User: The target is an isochorismatase-like domain-containing protein from Bacillus.

Target sequence: MKQTLLVIDAQQALIDGSHGESSPVFNKEQLIRNINLVIGKAREKDIPAVFVRDLDIAGGEGEGFQVHNGIEVPEDAVTFNKTATNSFHGTGLLEHLRSQEIEHLVIMGCATQYALTLRSGRPQSADLMSL

Starting minibinder: QTETPEAPILNPGNPNEEELSEMVDRYAFGGEEELEELEEEFEEISEEEFKLLLEYVFDLVKAAIEAGIPPSNIRVINLDPGGPPPRIRKFRIR

Here is the predicted structure of the unmutated complex.
Amino acid sequence: MKQTLLVIDAQQALIDGSHGESSPVFNKEQLIRNINLVIGKAREKDIPAVFVRDLDIAGGEGEGFQVHNGIEVPEDAVTFNKTATNSFHGTGLLEHLRSQEIEHLVIMGCATQYALTLRSGRPQSADLMSL
Amino acid sequence: QTETPEAPILNPGNPNEEELSEMVDRYAFGGEEELEELEEEFEEISEEEFKLLLEYVFDLVKAAIEAGIPPSNIRVINLDPGGPPPRIRKFRIR
Repeated sequence: MKQTLLVIDAQQALIDGSHGESSPVFNKEQLIRNINLVIGKAREKDIPAVFVRDLDIAGGEGEGFQVHNGIEVPEDAVTFNKTATNSFHGTGLLEHLRSQEIEHLVIMGCATQYALTLRSGRPQSADLMSL
Repeated sequence: QTETPEAPILNPGNPNEEELSEMVDRYAFGGEEELEELEEEFEEISEEEFKLLLEYVFDLVKAAIEAGIPPSNIRVINLDPGGPPPRIRKFRIR
């Protein structure tokens, strides 16, 4: 069974609360350790890692846009960029999953619904927070 | 729409490193039989929290299903180490 580990939005600016982001992720050191543990497990099992970066983070460039420097990104990891938090079409991700015949997908990321919503500025998500 | 994709969401709470390692091996990268063992260890989350988690991952889960991945093989892991968050209990997506 072919598996892929998918890491979403684990970017410097979002985790550190820098480069235009308002605040760091709560307990970011533990979050980074947890992410590295899962990446290490995937590596041990020969499961390839795929990263997706959000172009809305840090304006889509510079140090803040990169995957956080504390994350142990595998040398053979594939990276895709997306322009919206709710859309993965047009990024190459779906084509990659199909071309690799992936049958099992493990998804992790640092962002919660609220963090992604606030960064994207979507009114619907803000309404959900007020409930 | 009341119908949601059938994808297990793993929220391990705040386990130590050894507990997280075991849960990842068995439930993230493991087969369906391992997931059935986890069901008794899940804690319920509030309906509000569930809707927020679902909205975050919904488009990705749909895209993965469109790519041909069986829903039971799509595993979402919440690694956010906030304070003691509500743990997922027995609220299942059909």

Expert: The structures and outcomes discussed here are a model's predictions, plausible but untested by experiment.

User: What does mutating the binder's glycine 30 to isoleucine do?

Expert: Predicted affinity increases, making this mutant the best design so far. In this loop, Gly30 only grazes target His104, whereas Ile30 forms a backbone hydrogen bond to it, replacing one from binder Ala28. Binder Asn14 also gains contacts with target Asn27, Gln30 and Leu31. Isoleucine may help by restricting a flexible backbone.

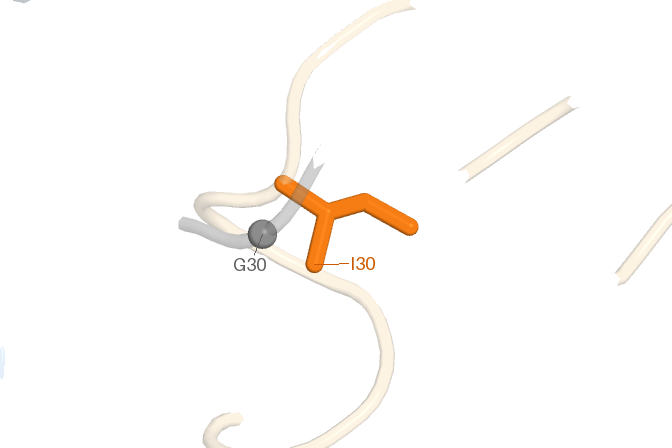
Glycine 30 to isoleucine, with old in gray and new in orange; target residues, blue in close-ups, are too distant to appear here. Dashes in these pictures mark polar contacts in a single prediction; a bond that most other predictions lack is treated as absent in the text.

User: Keeping Ile30, what about proline 70 to aspartate, arginine 75 to methionine and isoleucine 77 to serine?

Expert: This mutant scores far below the best design so far. Binder Arg75 and Ile77 belong to a strand that pairs with target Leu105, Ile107 and Gly109, while loop residue Pro70 hardly participates. The mutant cannot be placed reliably. Disrupted strand packing is plausible, but no single mutation can be blamed.

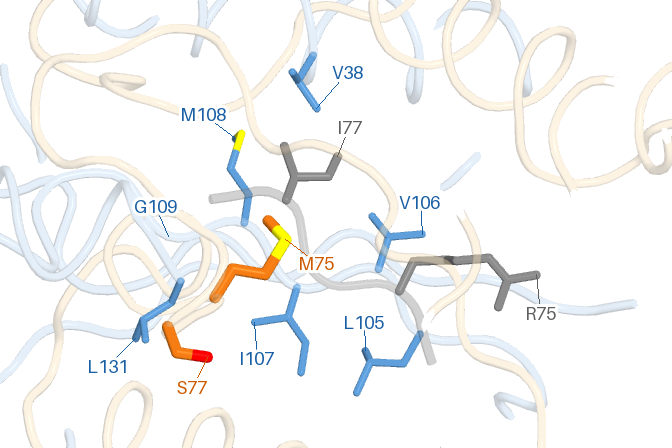
Arginine 75 to methionine and isoleucine 77 to serine, overlaid on the earlier pose beside target Leu105 through Gly109.

User: And valine 24 to tryptophan, isoleucine 30 to serine and glutamate 55 to glutamine?

Expert: Predicted affinity is much lower. In the binder's first helix, Val24 touches target Lys41, while Trp24 also reaches Leu37, Val38 and Val106. Binder Ser30 keeps the backbone bond to target His104, but Gln55 forfeits a salt bridge to target Arg122. The binder shifts, perhaps to accommodate the large ring.

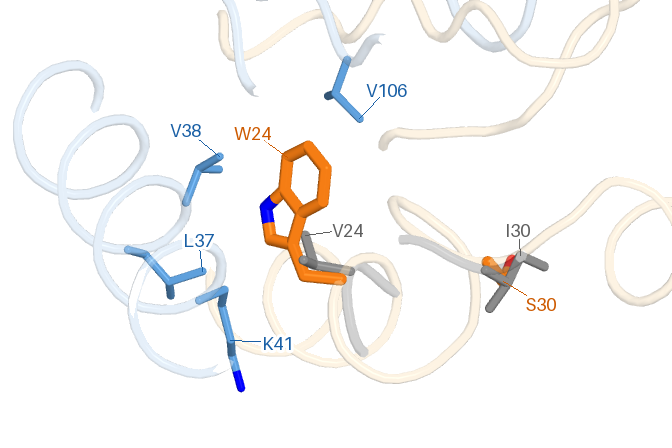
Valine 24 to tryptophan and isoleucine 30 to serine, with target Leu37, Val38, Lys41 and Val106.

User: How about asparagine 73 to lysine, aspartate 80 to glutamate and proline 86 to valine?

Expert: Together, these loop mutations sharply decrease predicted affinity. Lys73 keeps the backbone pairing with target Leu105 but loses asparagine's hydrogen bond to target Glu103. Glu80 gains a salt bridge to target Arg119, and position 86 still has no lasting contact. The lost bond may matter, as may the loss of binder Asn14's contacts.

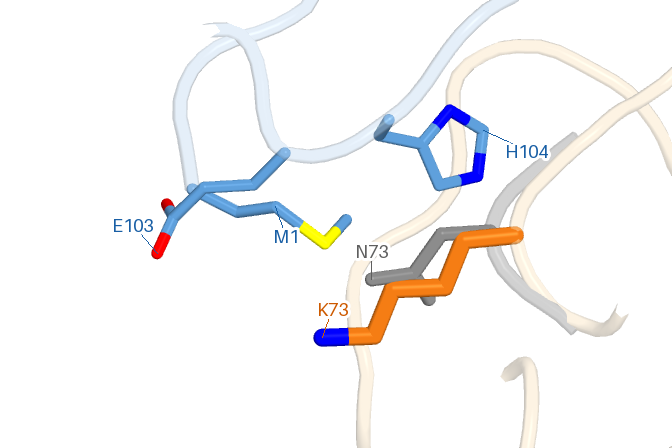
Asparagine 73 to lysine, with target Met1, Glu103 and His104.

User: What comes of alanine 28 to asparagine, alanine 63 to methionine and arginine 87 to leucine?

Expert: The mutant scores below the best design so far. Asn28 engages target His104 and Val106, and Met63 extends from the fourth helix to target Phe88, His89, Leu93 and Leu94. However, Leu87 loses arginine's hydrogen bond to target Met129 and the binder moves, which may outweigh the added packing.

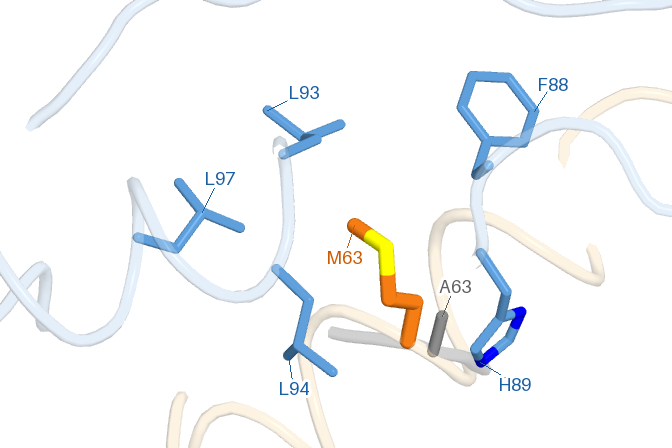
Alanine 63 to methionine, with target Phe88, His89, Leu93 and Leu94.

User: What about aspartate 25 to tryptophan alone?

Expert: Predicted affinity decreases greatly. Asp25, on the first helix, forms a salt bridge with target Lys41. Trp25 instead rests against target Lys45, and the pose shifts. A small acidic side chain appears to suit this lysine-bearing surface better than a bulky neutral ring.

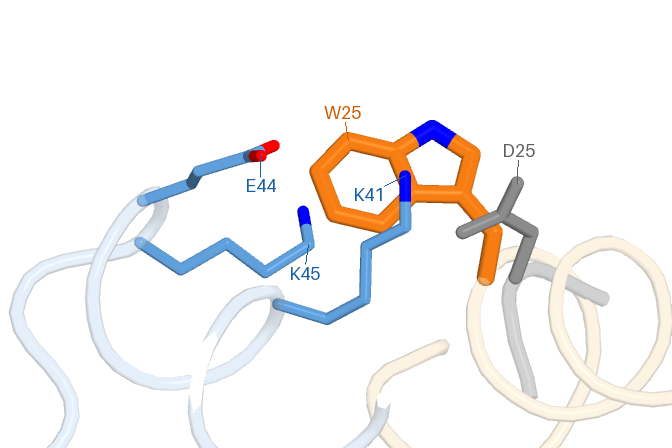
Aspartate 25 to tryptophan, with target Lys41, Glu44 and Lys45.

User: And isoleucine 77 to methionine, glycine 82 to aspartate and phenylalanine 91 to arginine?

Expert: This scores far below the best design so far. Met77 retains the backbone pairing with target Ile107 but lets go of Met108 and Gly109. Asp82 picks up target Phe26 and Asn27, while Arg91 loses phenylalanine's contact with target Leu131. Flexible methionine may support the strand less well, though its effect is not isolated.

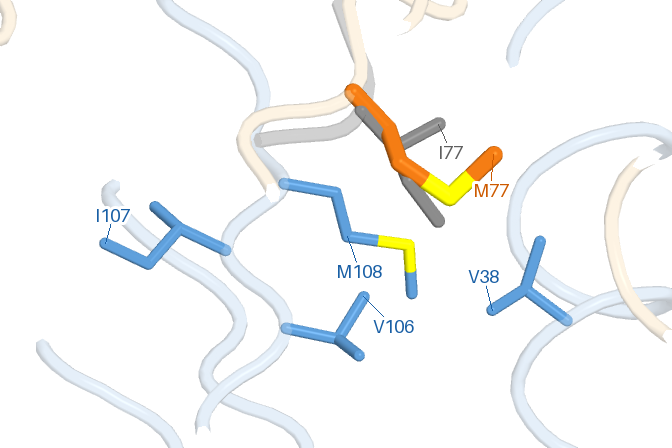
Isoleucine 77 to methionine, with target Val38, Val106, Ile107 and Met108.

User: What happens with proline 8 to leucine, proline 12 to alanine and proline 15 to alanine?

Expert: Predicted affinity is higher, and this becomes the best design so far. Positions 8 and 12 make no persistent target contact before or after. Ala15 keeps a backbone hydrogen bond to target Gln30 but loses that to Asn34. Binder Gly13 now bonds to both, while Asn14 gives up its contacts. Removing rigid prolines may let the loop settle more favorably.

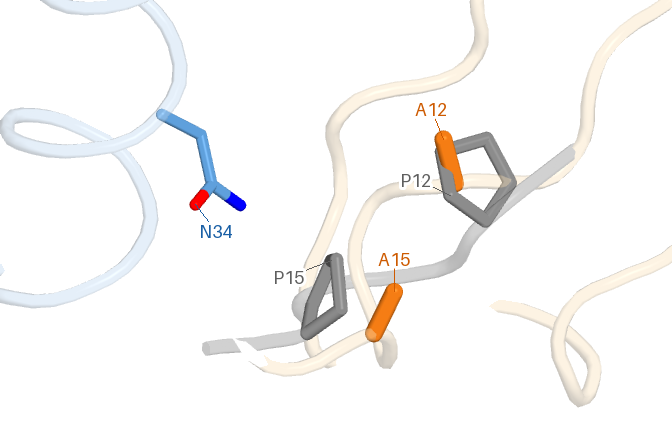
Proline 15 to alanine and proline 12 to alanine, with target Asn34.

User: Carrying those three mutations forward with Ile30, what does isoleucine 69 to aspartate do?

Expert: It decreases predicted affinity. Ile69 lies in a loop against target Leu105, whereas Asp69 forms a salt bridge with target Arg98. Binder Gly13 and Ala15 also lose their bonds to target Gln30. The new charge pair apparently cannot repay the lost hydrophobic contact and hydrogen bonds.

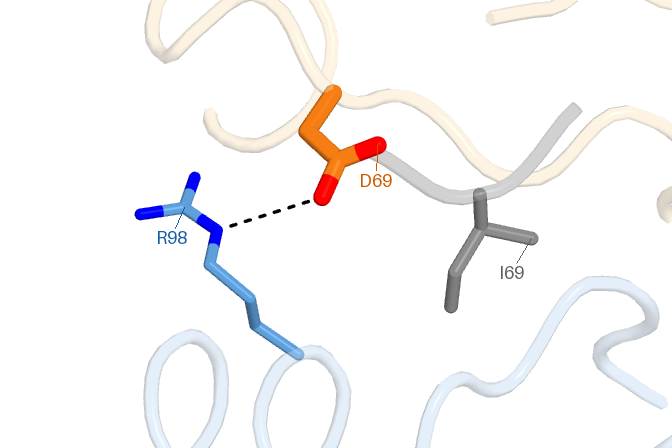
Isoleucine 69 to aspartate near target Arg98, with the old binder overlaid on the new pose.

User: And alanine 67 to phenylalanine?

Expert: Predicted affinity is about the same, so alanine stays. From the fourth helix, Ala67 touches target Arg98, and the ring adds target Leu94 and Leu97. Binder Ala63 loses its own contact with Leu94, so packing may simply be redistributed.

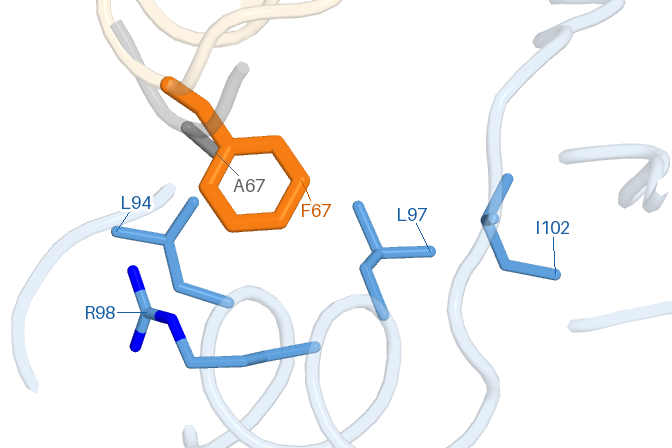
Alanine 67 to phenylalanine, with target Leu94, Leu97 and Arg98.

User: How about asparagine 11 to histidine, leucine 52 to isoleucine and leucine 53 to glutamine?

Expert: The mutant scores roughly level with the best design so far and is not kept. His11 loses a hydrogen bond to target Leu131. In the third helix, Ile52 and Gln53 only skim the surface, where the leucines engage target Gln113, Leu128 and Leu131. Those contacts seem dispensable.

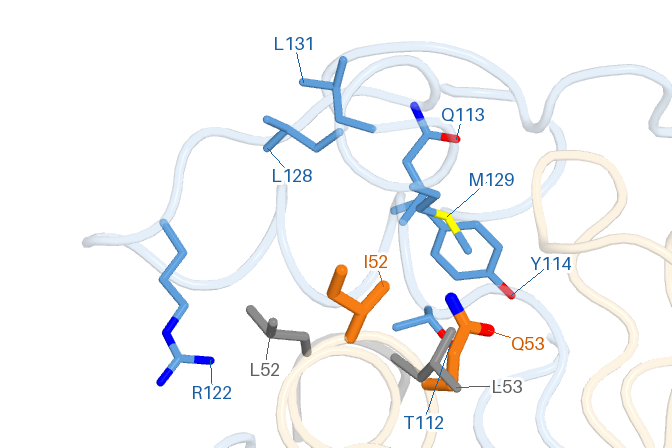
Leucine 52 to isoleucine and leucine 53 to glutamine, with target Thr112, Gln113, Leu128 and Leu131.

User: What about isoleucine 30 to valine, alanine 63 to leucine and arginine 89 to methionine?

Expert: Predicted affinity hardly moves, and none is retained. Val30 makes a backbone hydrogen bond to target Gln3, and Leu63 adds target Phe88 and Leu93 to alanine's contact with Leu94. Met89 loses arginine's bonds to target Ser130 and Leu131. The effects may cancel, or each may be small.

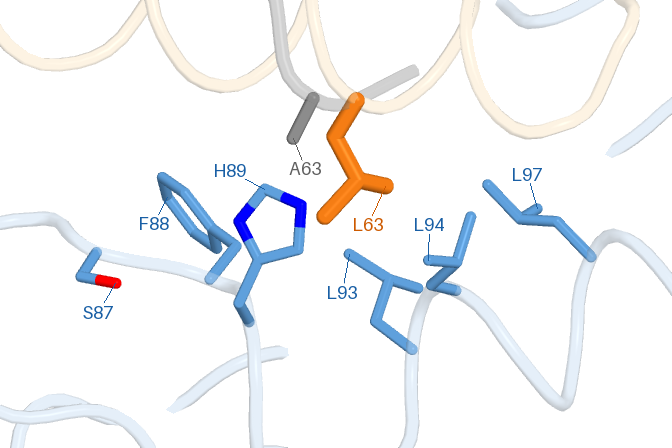
Alanine 63 to leucine, with target Phe88, Leu93 and Leu94.

User: What does isoleucine 77 to threonine do?

Expert: Predicted affinity is far lower. Ile77 lies against target Val106 and pairs with the backbone of Ile107 and Gly109. Thr77 holds no stable contact, and the binder sits differently. Both side chains branch at the beta carbon, so isoleucine's greater hydrophobic surface probably matters in anchoring the strand.

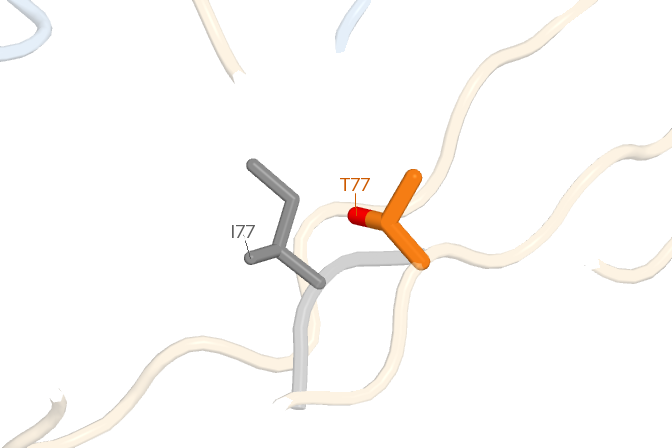
Isoleucine 77 to threonine, with the old binder overlaid on the new pose and no target residue near enough to show.

User: And tyrosine 56 to glutamate?

Expert: It scores about even with the best design so far, so tyrosine remains. On the fourth helix, Tyr56 touches target Ile8 and hydrogen-bonds to the backbone of Cys110 and Ala111. Glu56 instead meets target Phe88 and forms a salt bridge with Lys82. Repulsion from nearby target Asp9 and Asp54 may limit that benefit.

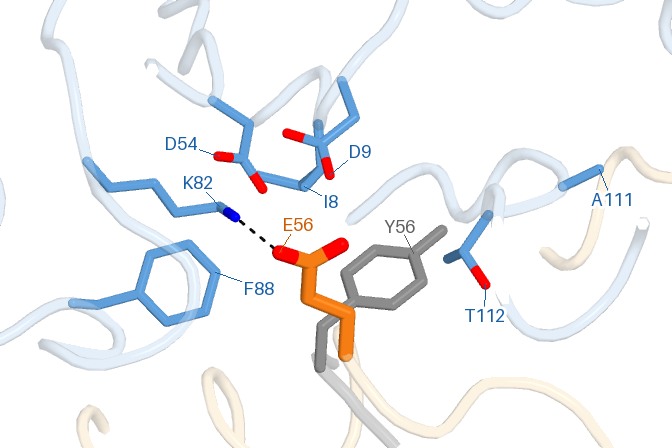
Tyrosine 56 to glutamate, with target Ile8, Asp9, Asp54, Lys82 and Phe88.

User: What comes of glutamate 17 to valine, glutamate 49 to leucine and arginine 87 to valine?

Expert: There is little change in predicted affinity, and the mutations are dropped. Val17 gains contact with target Arg33, position 49 moves from target Leu131 to Ser130, and Val87 loses arginine's hydrogen bond to Ser130. None of the original charges appears essential.

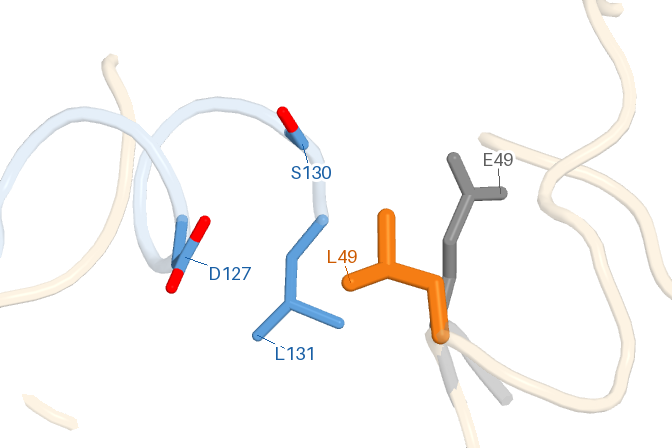
Glutamate 49 to leucine, with target Asp127, Ser130 and Leu131.

User: How about leucine 20 to glycine, phenylalanine 29 to tyrosine and glycine 82 to leucine?

Expert: This mutant scores far below the best design so far, and its placement is too uncertain to assign contacts. Beforehand, binder Leu20 meets target Asn34 and Leu37, Phe29 nestles among target Lys41, Ala42, Ile47 and Val106, and binder Gly82 makes only glancing contact. Glycine could loosen the first helix, or tyrosine's hydroxyl could fit the pocket poorly, but these effects cannot be separated.

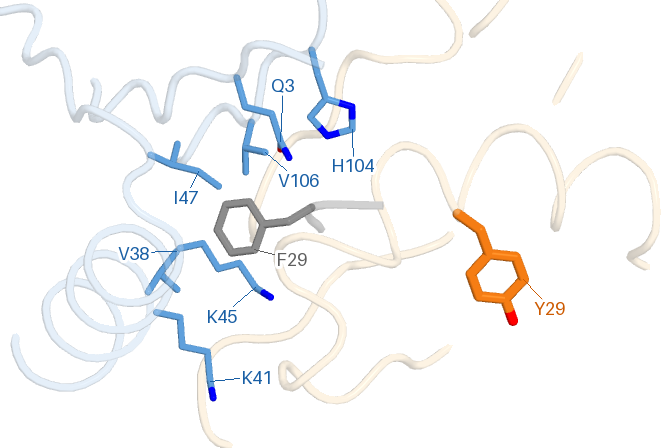
Phenylalanine 29 to tyrosine, overlaid on the earlier pose among target Gln3, Lys41, Lys45, Ile47 and Val106.

User: What about leucine 79 to isoleucine?

Expert: Predicted affinity is essentially unchanged, and leucine stays. Just beyond the pairing strand, either residue contacts target Asn34, Ile35 and Met108 and bonds to Gly109's backbone. Ile79 leaves target Val38 and reaches Leu31 and Cys110, suggesting that this site accepts either hydrophobic shape.

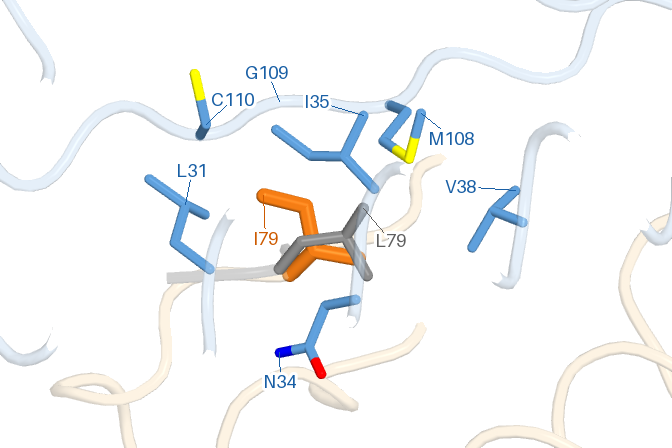
Leucine 79 to isoleucine, with target Leu31, Asn34, Ile35, Val38 and Met108.

User: And alanine 28 to leucine?

Expert: The two designs score about alike, so alanine is kept. Ala28 makes a backbone hydrogen bond to target His104, whereas Leu28 leans on target Val106. Binder Ile77 meanwhile trades target Val106 for Met108, so the larger side chain may only rearrange the packing.

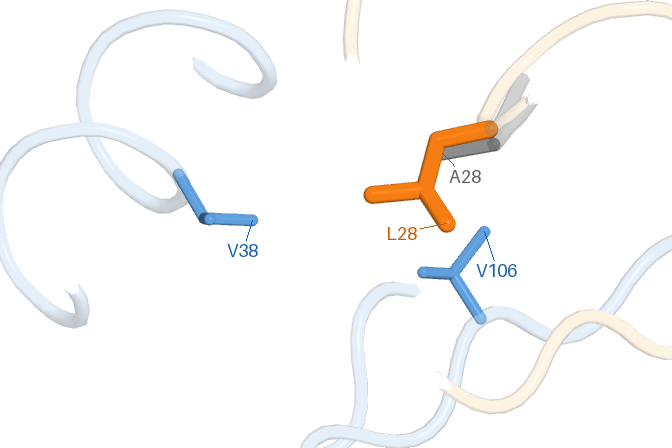
Alanine 28 to leucine, with target Val38 and Val106.

User: Which design is best overall, and what does this target want from a binder?

Expert: The best combines glycine 30 to isoleucine, proline 8 to leucine, proline 12 to alanine and proline 15 to alanine. It scores far above the starting design, with a confidently predicted interface.

Final sequence: QTETPEALILNAGNANEEELSEMVDRYAFIGEEELEELEEEFEEISEEEFKLLLEYVFDLVKAAIEAGIPPSNIRVINLDPGGPPPRIRKFRIR

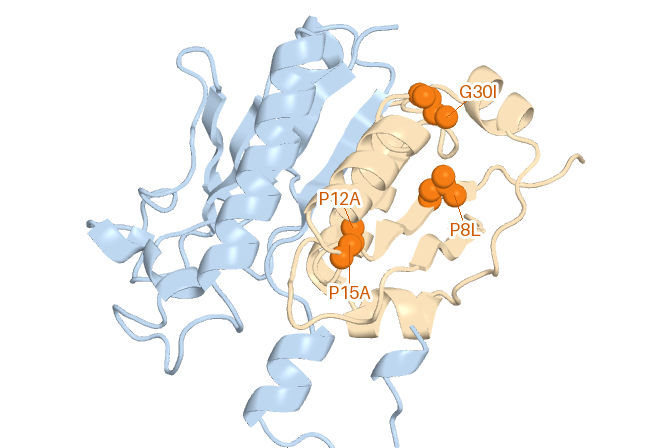
The final complex, with the target pale blue, the binder pale orange and side chains that differ from the start as orange spheres.

The predictions favor a binder whose Asn73, Arg75, Ile77 and Leu79 pair backbone to backbone with target Leu105, Ile107 and Gly109. Position 77 appears to need a branched, hydrophobic side chain, while 79 accepts leucine or isoleucine. Alongside this strand, single mutations support acidic Asp25 facing target Lys41 and hydrophobic Ile69 against target Leu105.

Binder Leu20 and Phe29 supply further nonpolar packing, though they are only changed together. Binder Leu60 covers target Leu6, Ile8, Phe88 and Ile107 but is never varied. The gains seem to come from backbone adjustments, with isoleucine preferred to glycine at 30 and the prolines at 8, 12 and 15 replaced as a group.

The predictions argue against polar residues at 77, a bulky ring at 25 and a negative charge at 69. Larger hydrophobic residues at 28, 63 and 67 bring no evident benefit, and several contacts with the target's C-terminal end appear expendable. Preserving the paired strand and its neighboring anchors is favored over simply adding contacts.